How does a small helical protein grip a surface that mixes greasy side chains with arginines and lysines? Nonpolar groups gain from being hidden from water, while charged groups need either water or a partner, and this site presents both kinds close together. The target is a VapC family toxin from a type II toxin-antitoxin system of Bacillota.

The target sequence is: MGRLTMTGIYMAGRKVFIDTGAWIALALRHDEYHETAKAVFKAMVACRVVQVTSNLIISETYTFIRYNVNYHTALRFLESIKKAENMNFLQVVYSTPEIEREALRLIKKYCDQTISYVDAVSFVILAQQPDIKDVFTFDSHFFLTSKNILRAD

Our first parent, a 69-residue minibinder, is: DDEEIKKAFDEMLKEVDEELEEEDDDDDDDDKDDELSILLLLIAMKLFARYGGSPLARRLLDEIFDRMD

This is the structural model for those sequences.
Amino acid sequence: MGRLTMTGIYMAGRKVFIDTGAWIALALRHDEYHETAKAVFKAMVACRVVQVTSNLIISETYTFIRYNVNYHTALRFLESIKKAENMNFLQVVYSTPEIEREALRLIKKYCDQTISYVDAVSFVILAQQPDIKDVFTFDSHFFLTSKNILRAD
Amino acid sequence: DDEEIKKAFDEMLKEVDEELEEEDDDDDDDDKDDELSILLLLIAMKLFARYGGSPLARRLLDEIFDRMD
């Protein structure tokens, strides 16, 4: 049985990258990964990590909520993200033309993989920020990053 | 301290209850269930940000997840 390797006393300020699928799995009780996502999030809370995401992931998550839930909830999500960013609780990495050019290189490099554009941008961000050591995701393509994929056992 | 965490949690739940009361009438029941779940997740994130190392915060997270289900 595998476990999370993080401990609360050594994890203060550690960064965990979170993708769209992880947020959705947490939010929606009928999501295939909902129970696993809850267990991972509980471990992250115990370890007091800093959440990191990207503007593209926020865009995907907003769009999902707007189309599948309603306007009010989607707006509340954006407001909460902005507030969390202002409090340094959540870090949002905004893609730049340079990041996106590097993402194109990765798409070409992994031409036999079905990675999304958002995945490619995420991989560039992870490569550029070595202090992000852990990823909360259910997308197996993140194994390409050599980062630790958080799991619940 | 635990009293502060419990007060903050109770206030955040009250805000969610008030927001859901403002949205009666035309919303689909499935949309309301998803809205509650997302708002509860936002509470969980805030609790995590402020109190993440506290054993009480972890127990309150269990309560949040129970309310989602």

Every structure here is a computed model, and every binding outcome is a prediction drawn from such models.

We begin with I38T, F48Y and G53L together. Binder I38, in the second helix, rests on target I65, V69 and T73. Binder F48 lies against a patch including target F41, V45 and F89, and G53, in a loop, only grazes target V45 and R48. What does this trio do to predicted affinity? It reduces it sharply, and no reliable pose emerges. New hydroxyls on nonpolar surfaces or a stiffer loop could be responsible, but we cannot separate them.

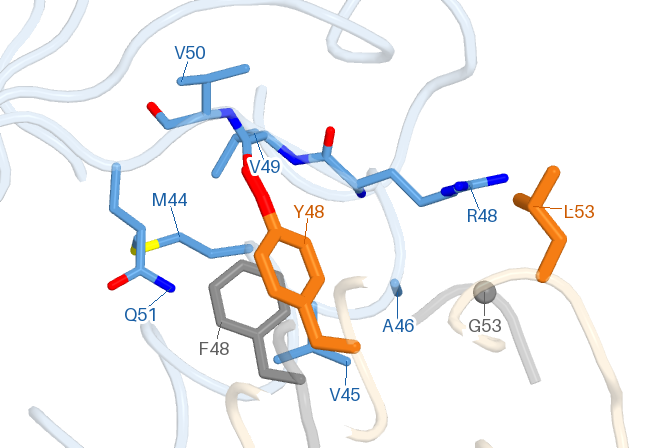
F48Y and G53L near target M44, V45, R48 and Q51, with old side chains gray, new ones orange and target residues blue. Each close-up shows one of several predicted models, with close polar atoms joined by dashes; the discussion ignores those that don't recur across predictions.

Binder L42 leans on target R76, F77 and S80. Does L42E hurt binding? No, predicted binding is essentially unchanged, and we keep the parent. The glutamate hydrogen-bonds to target S80 and forms a salt bridge with K83, perhaps repaying the lost packing in this design.

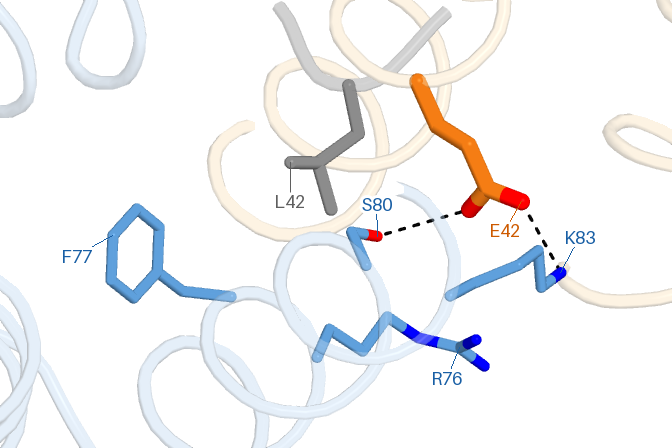
L42E with target R76, F77, S80 and K83.

In the third helix, binder R58 touches target A46. Does R58Q disrupt association? No, modelled association is about the same, so the parent stays. Glutamine still touches A46 and adds a hydrogen bond to the backbone of target K42. Arginine's charge seems dispensable here.

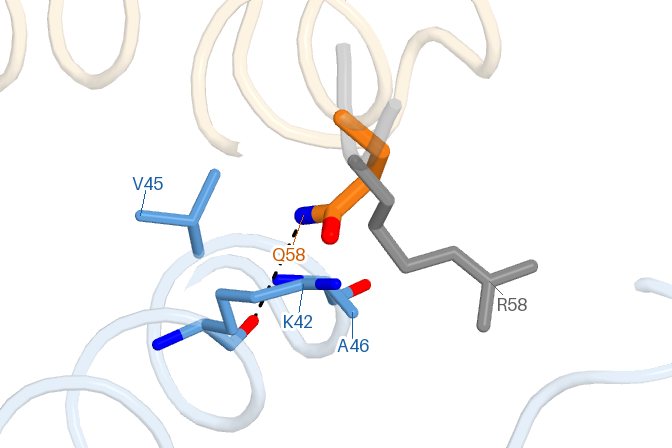
R58Q beside target K42, V45 and A46.

Binder E19, in the first helix, forms a salt bridge with target R76. Is the interaction likely to be reinforced by E19Y? No, it is predicted to be undermined, and the pose becomes uncertain. Tyrosine cannot offer the arginine a negative charge, which may explain the loss.

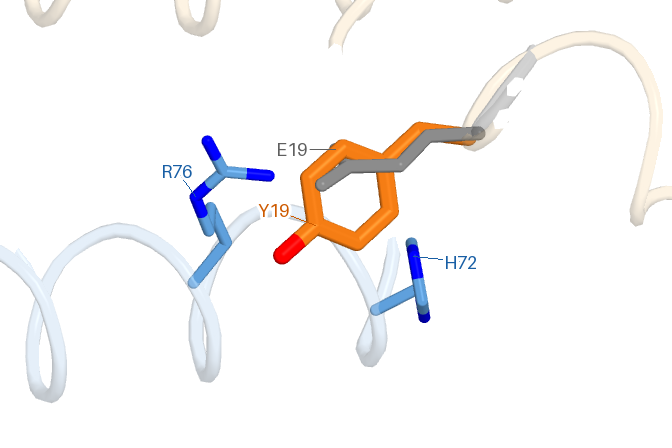
E19Y, laid onto the parent's pose, near target H72 and R76.

Return to binder I38, seated on target I65, V69 and T73. Would you expect I38K to loosen the hold? Yes, the predicted hold loosens greatly, with no dependable pose. Burying a charge on this largely nonpolar patch is probably costly, and the earlier variant with a polar threonine here fits that reading.

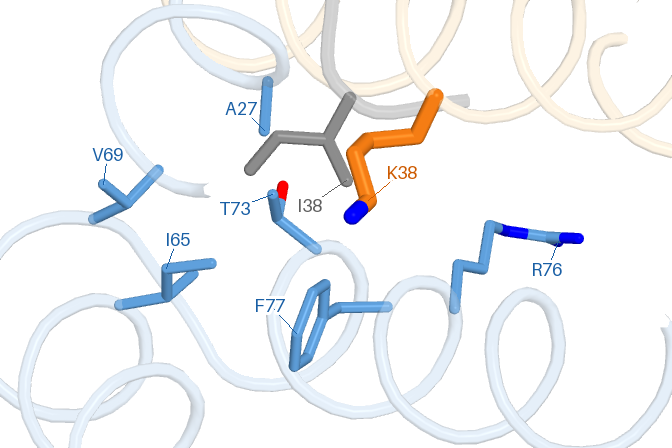
I38K among target A27, I65, V69, T73, R76 and F77.

Now combine A44Q, M45G and L61D. Binder A44 and M45 only brush target F41, with M45 also near F89, while binder L61 packs against target F41, K42 and V45. What happens to computed affinity? It falls steeply, and the model cannot place the binder with confidence. Aspartate on a greasy surface and glycine within a helix are both plausible culprits.

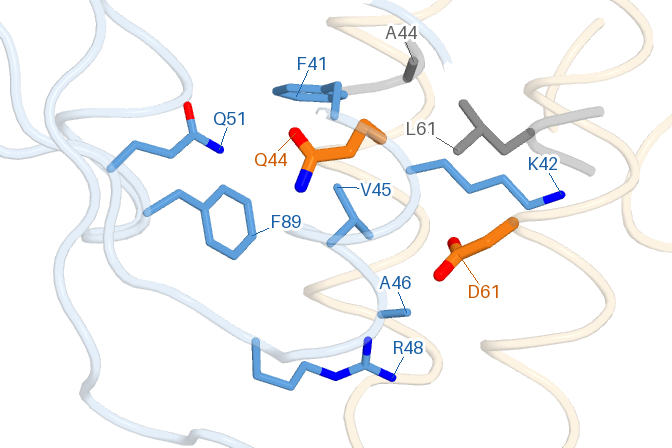
L61D and A44Q near target F41, K42, V45 and F89.

The ring of binder F48 spreads across target F41, M44, V45, R48, V49, Q51 and F89. Does F48M hurt binding? No, it helps predicted binding greatly, and this variant becomes the parent. Methionine touches just target V45 and F89, while binder I38 gains contact with target L28. A shorter list of contacts does not explain the gain; perhaps a flexible chain lets the helix settle better than a rigid ring does.

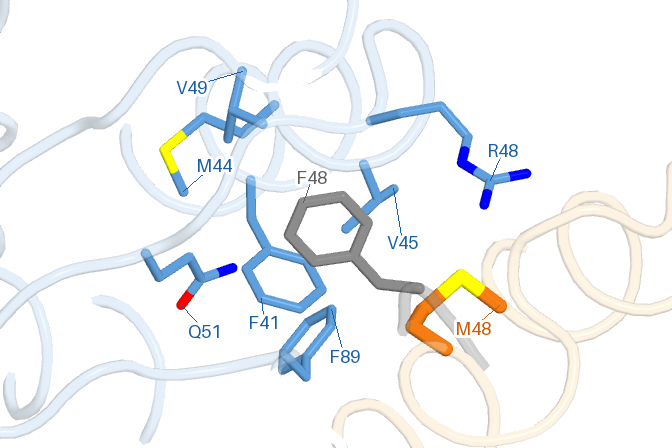
F48M with target F41, V45, F89 and their neighbours.

Take E19H, L41E and R58I. In this parent, binder E19 pairs with target R76 and hydrogen-bonds to H72, binder L41 covers target L26 and A27, and binder R58 touches target A46. Do these mutations disrupt association? Yes, severely, in the prediction. Histidine keeps H72 but loses the salt bridge, glutamate lies against target W23, L26 and A27, and isoleucine touches target K42 and A46. The lost ion pair and the charge in nonpolar surroundings may both contribute.

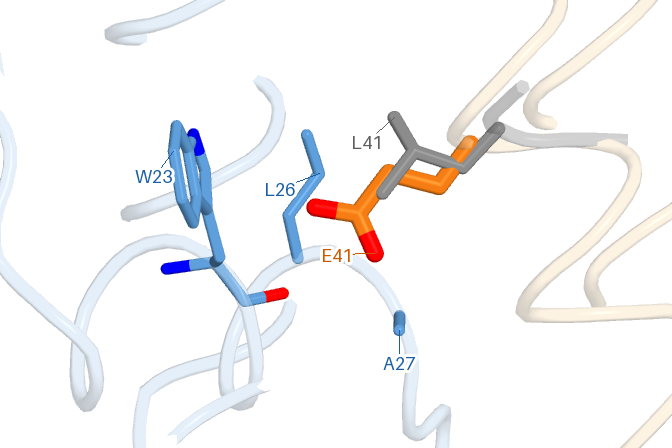
L41E against target W23, L26 and A27.

Consider R58H with D69Q. Binder R58 rests on target A46. The terminal D69 bridges to target K38 and makes a backbone hydrogen bond with R29, but also sits near the like-charged target E35. Is the interaction likely to be reinforced? Yes, the models favor this variant, and both mutations are carried forward. Histidine touches target V45 as well as A46. Glutamine keeps the bond to R29 while shedding both the salt bridge and the repulsion. Either mutation could supply the benefit.

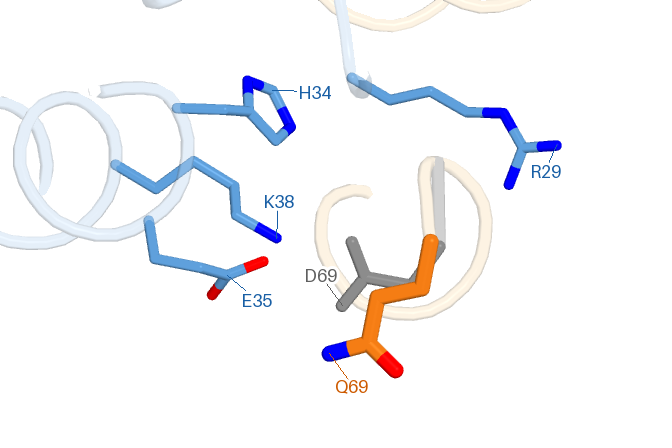
D69Q near target R29, H34, E35 and K38.

Binder D34, early in the second helix, packs against target L28 and V69. Would you expect D34G to loosen the hold? Yes, the modelled hold loosens. Glycine merely skims target A27 and T73, the binder shifts, and its E35 loses a hydrogen bond to target N70. The aspartate probably helps seat this end of the helix.

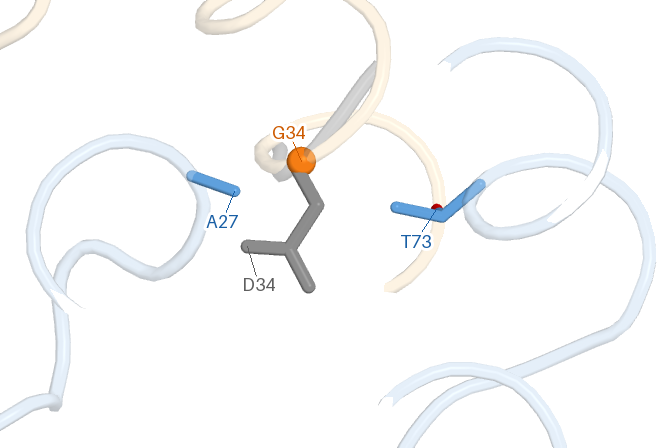
D34G near target A27 and T73, with the parent laid onto the variant's pose.

Next come D25G, L41A and L42E. Binder D25, in a loop, has no lasting target contact; L41 covers target L26 and A27, and L42 meets target R76, F77 and S80. What do they do to predicted affinity? They reduce it. The pose moves, leaving the alanine against target F41 and the glutamate paired with target K83, while the glycine stays clear. Giving up both leucines may cost more than the salt bridge returns.

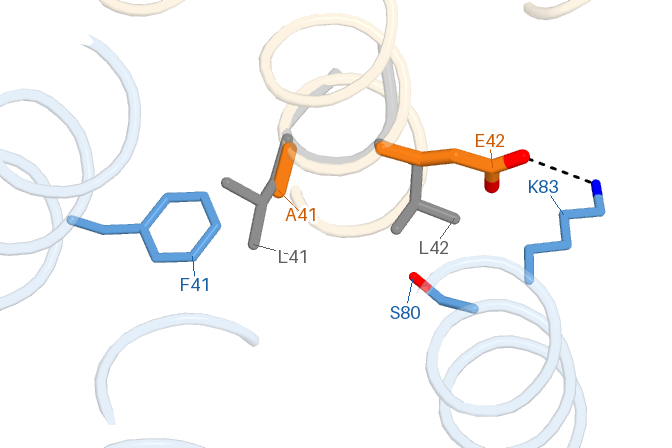
L42E and L41A near target F41, S80 and K83, with the parent laid onto the variant's pose.

What about L41F, M45L and D62T? Binder L41 sits on target L26 and A27, binder M45 now meets target W23, F41 and F89, and binder D62 bridges to target K42. Does this set hurt binding? No, it is predicted to help, and it gives us a new parent. The phenylalanine extends its reach to target W23 and F41, the leucine packs on target F41, S80, A84 and F89, and the threonine hydrogen-bonds to K42. Fuller nonpolar packing is a reasonable explanation, though no single mutation can claim the credit.

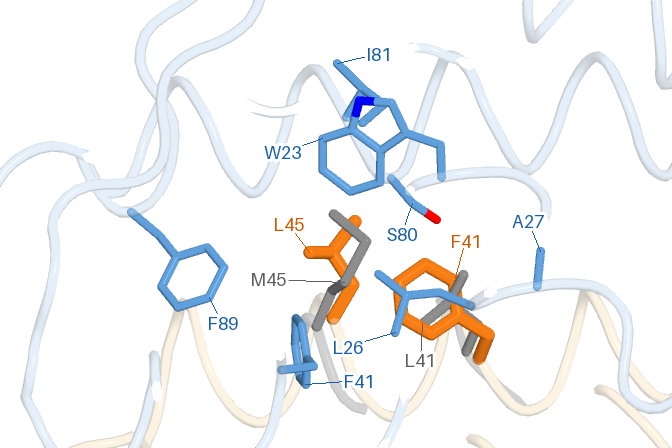
M45L and L41F among target W23, L26, A27, F41, S80 and F89.

Now try L42E, A44G and L45M. Binder L42 lies on target R76, F77 and S80, A44 has no steady partner, and L45 sits among target F41, S80, A84 and F89. Is association disrupted? Yes, computed association suffers badly. In a shifted pose, glutamate pairs with target K83, glycine grazes V45, and methionine lies toward V45 and M87, away from F41. Lost packing and a less stable helix could each play a part.

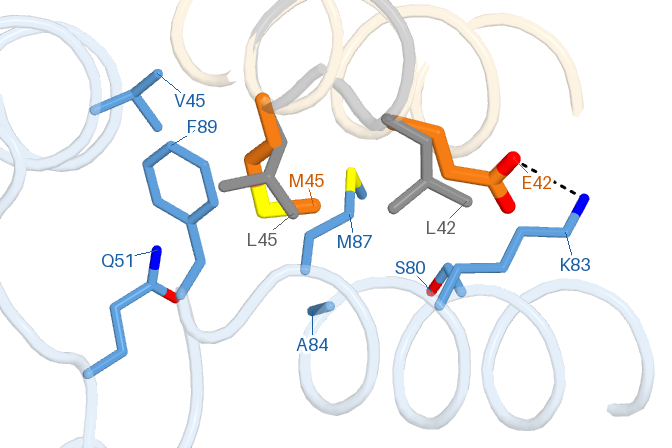
L45M and L42E near target V45, S80, K83, A84, M87 and F89, with the parent laid onto the variant's pose.

Stay with binder L45 and its mostly nonpolar neighbours, target F41, A84 and F89. Is L45R likely to reinforce the interaction? No, it is predicted to undermine it heavily. Arginine keeps those neighbours and hydrogen-bonds to target Q51, but the binder shifts and its E19 leaves target H72. A hydrogen bond is apparently poor payment for bringing a charge among aromatic rings.

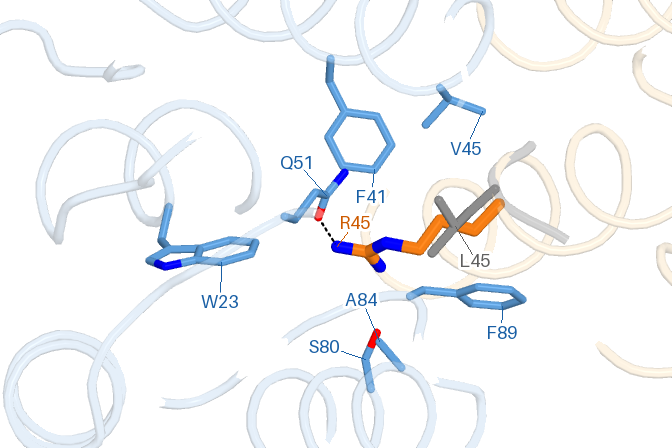
L45R near target F41, Q51, A84 and F89, with the parent laid onto the variant's pose.

Pair D31E with L42E. Binder D31 hardly reaches target N68 and V69, while L42 packs on target R76, F77 and S80. Would you expect the hold to loosen? Yes, in the models it loosens a great deal. Binder E31 brushes target N70, and E42 touches S80 and pairs with K83 but leaves R76 and F77. The binder's hydrogen bonds from E19 to target H72 and from E35 to target N70 also disappear. This variant alone cannot apportion the blame.

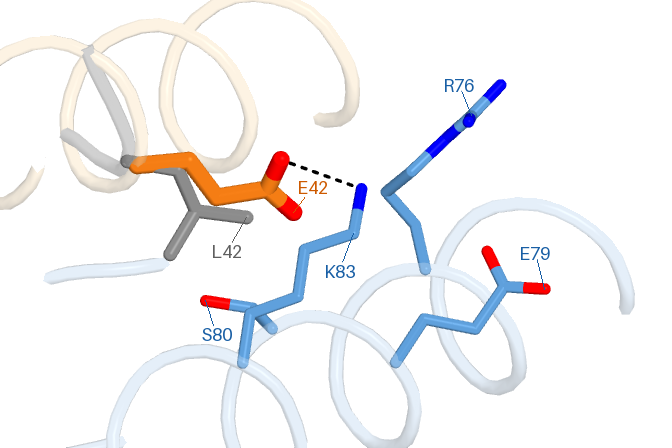
L42E with target R76, E79, S80 and K83.

And what does D31E do by itself, replacing that aspartate at the fringe of target N68 and V69? It leaves predicted affinity about where it was, and the parent stands. The longer side chain packs on V69 to no clear benefit. The previous loss therefore points to L42E, alone or in combination, although the starting design tolerated it. A mutation's effect can evidently depend on its background.

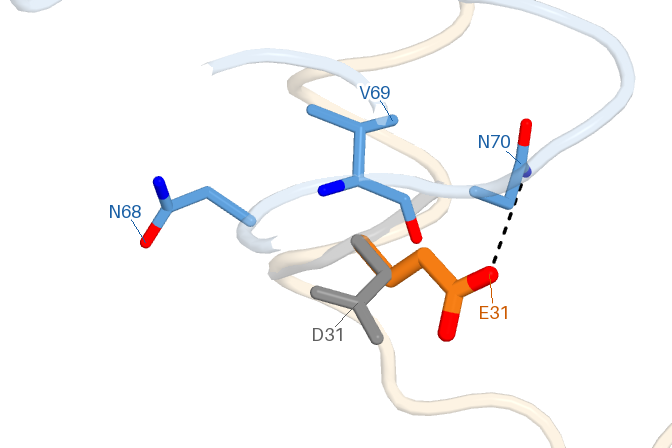
D31E beside target N68, V69 and N70.

The best design overall carries L41F, M45L, F48M, R58H, D62T and D69Q. It has a confidently modelled interface and is predicted to bind far better than the start.

Its sequence is: DDEEIKKAFDEMLKEVDEELEEEDDDDDDDDKDDELSILLFLIALKLMARYGGSPLAHRLLTEIFDRMQ

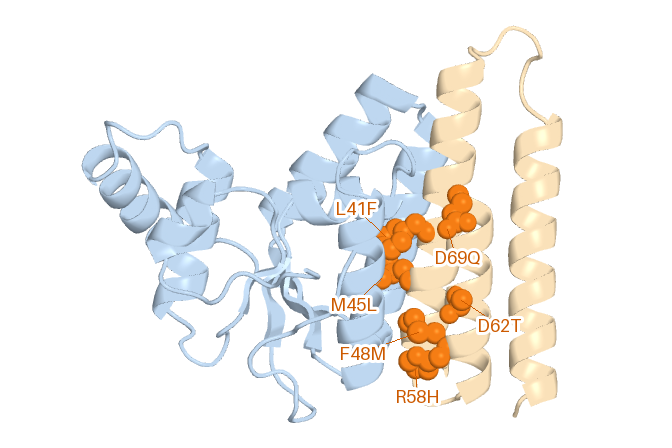
The final complex, with the target pale blue, the binder pale orange and side chains that differ from the start as orange spheres.

So what does this target want? The predictions favor a nonpolar face along the binder's second helix: isoleucine at 38 against target I65 and V69, leucine at 42 against R76 and F77, and flexible methionine at 48 against V45 and F89. Phenylalanine at 41 and leucine at 45, which arrived in the same variant, cover the surface around target W23, F41 and F89, with binder L61 and F65 adding packing from the third helix.

Around that core, the models favor glutamate at binder position 19 to meet target R76, and aspartate at 34 against target L28 and V69. Positions 58, 62 and 69 accept uncharged polar residues. They argue against lysine at 38, arginine at 45, glycine at 34 and, in the improved design, glutamate at 42. Acids at 41 and 61 are also suspect, though they appear only alongside other mutations. Here a new salt bridge or hydrogen bond is not predicted to improve on a well-placed nonpolar side chain.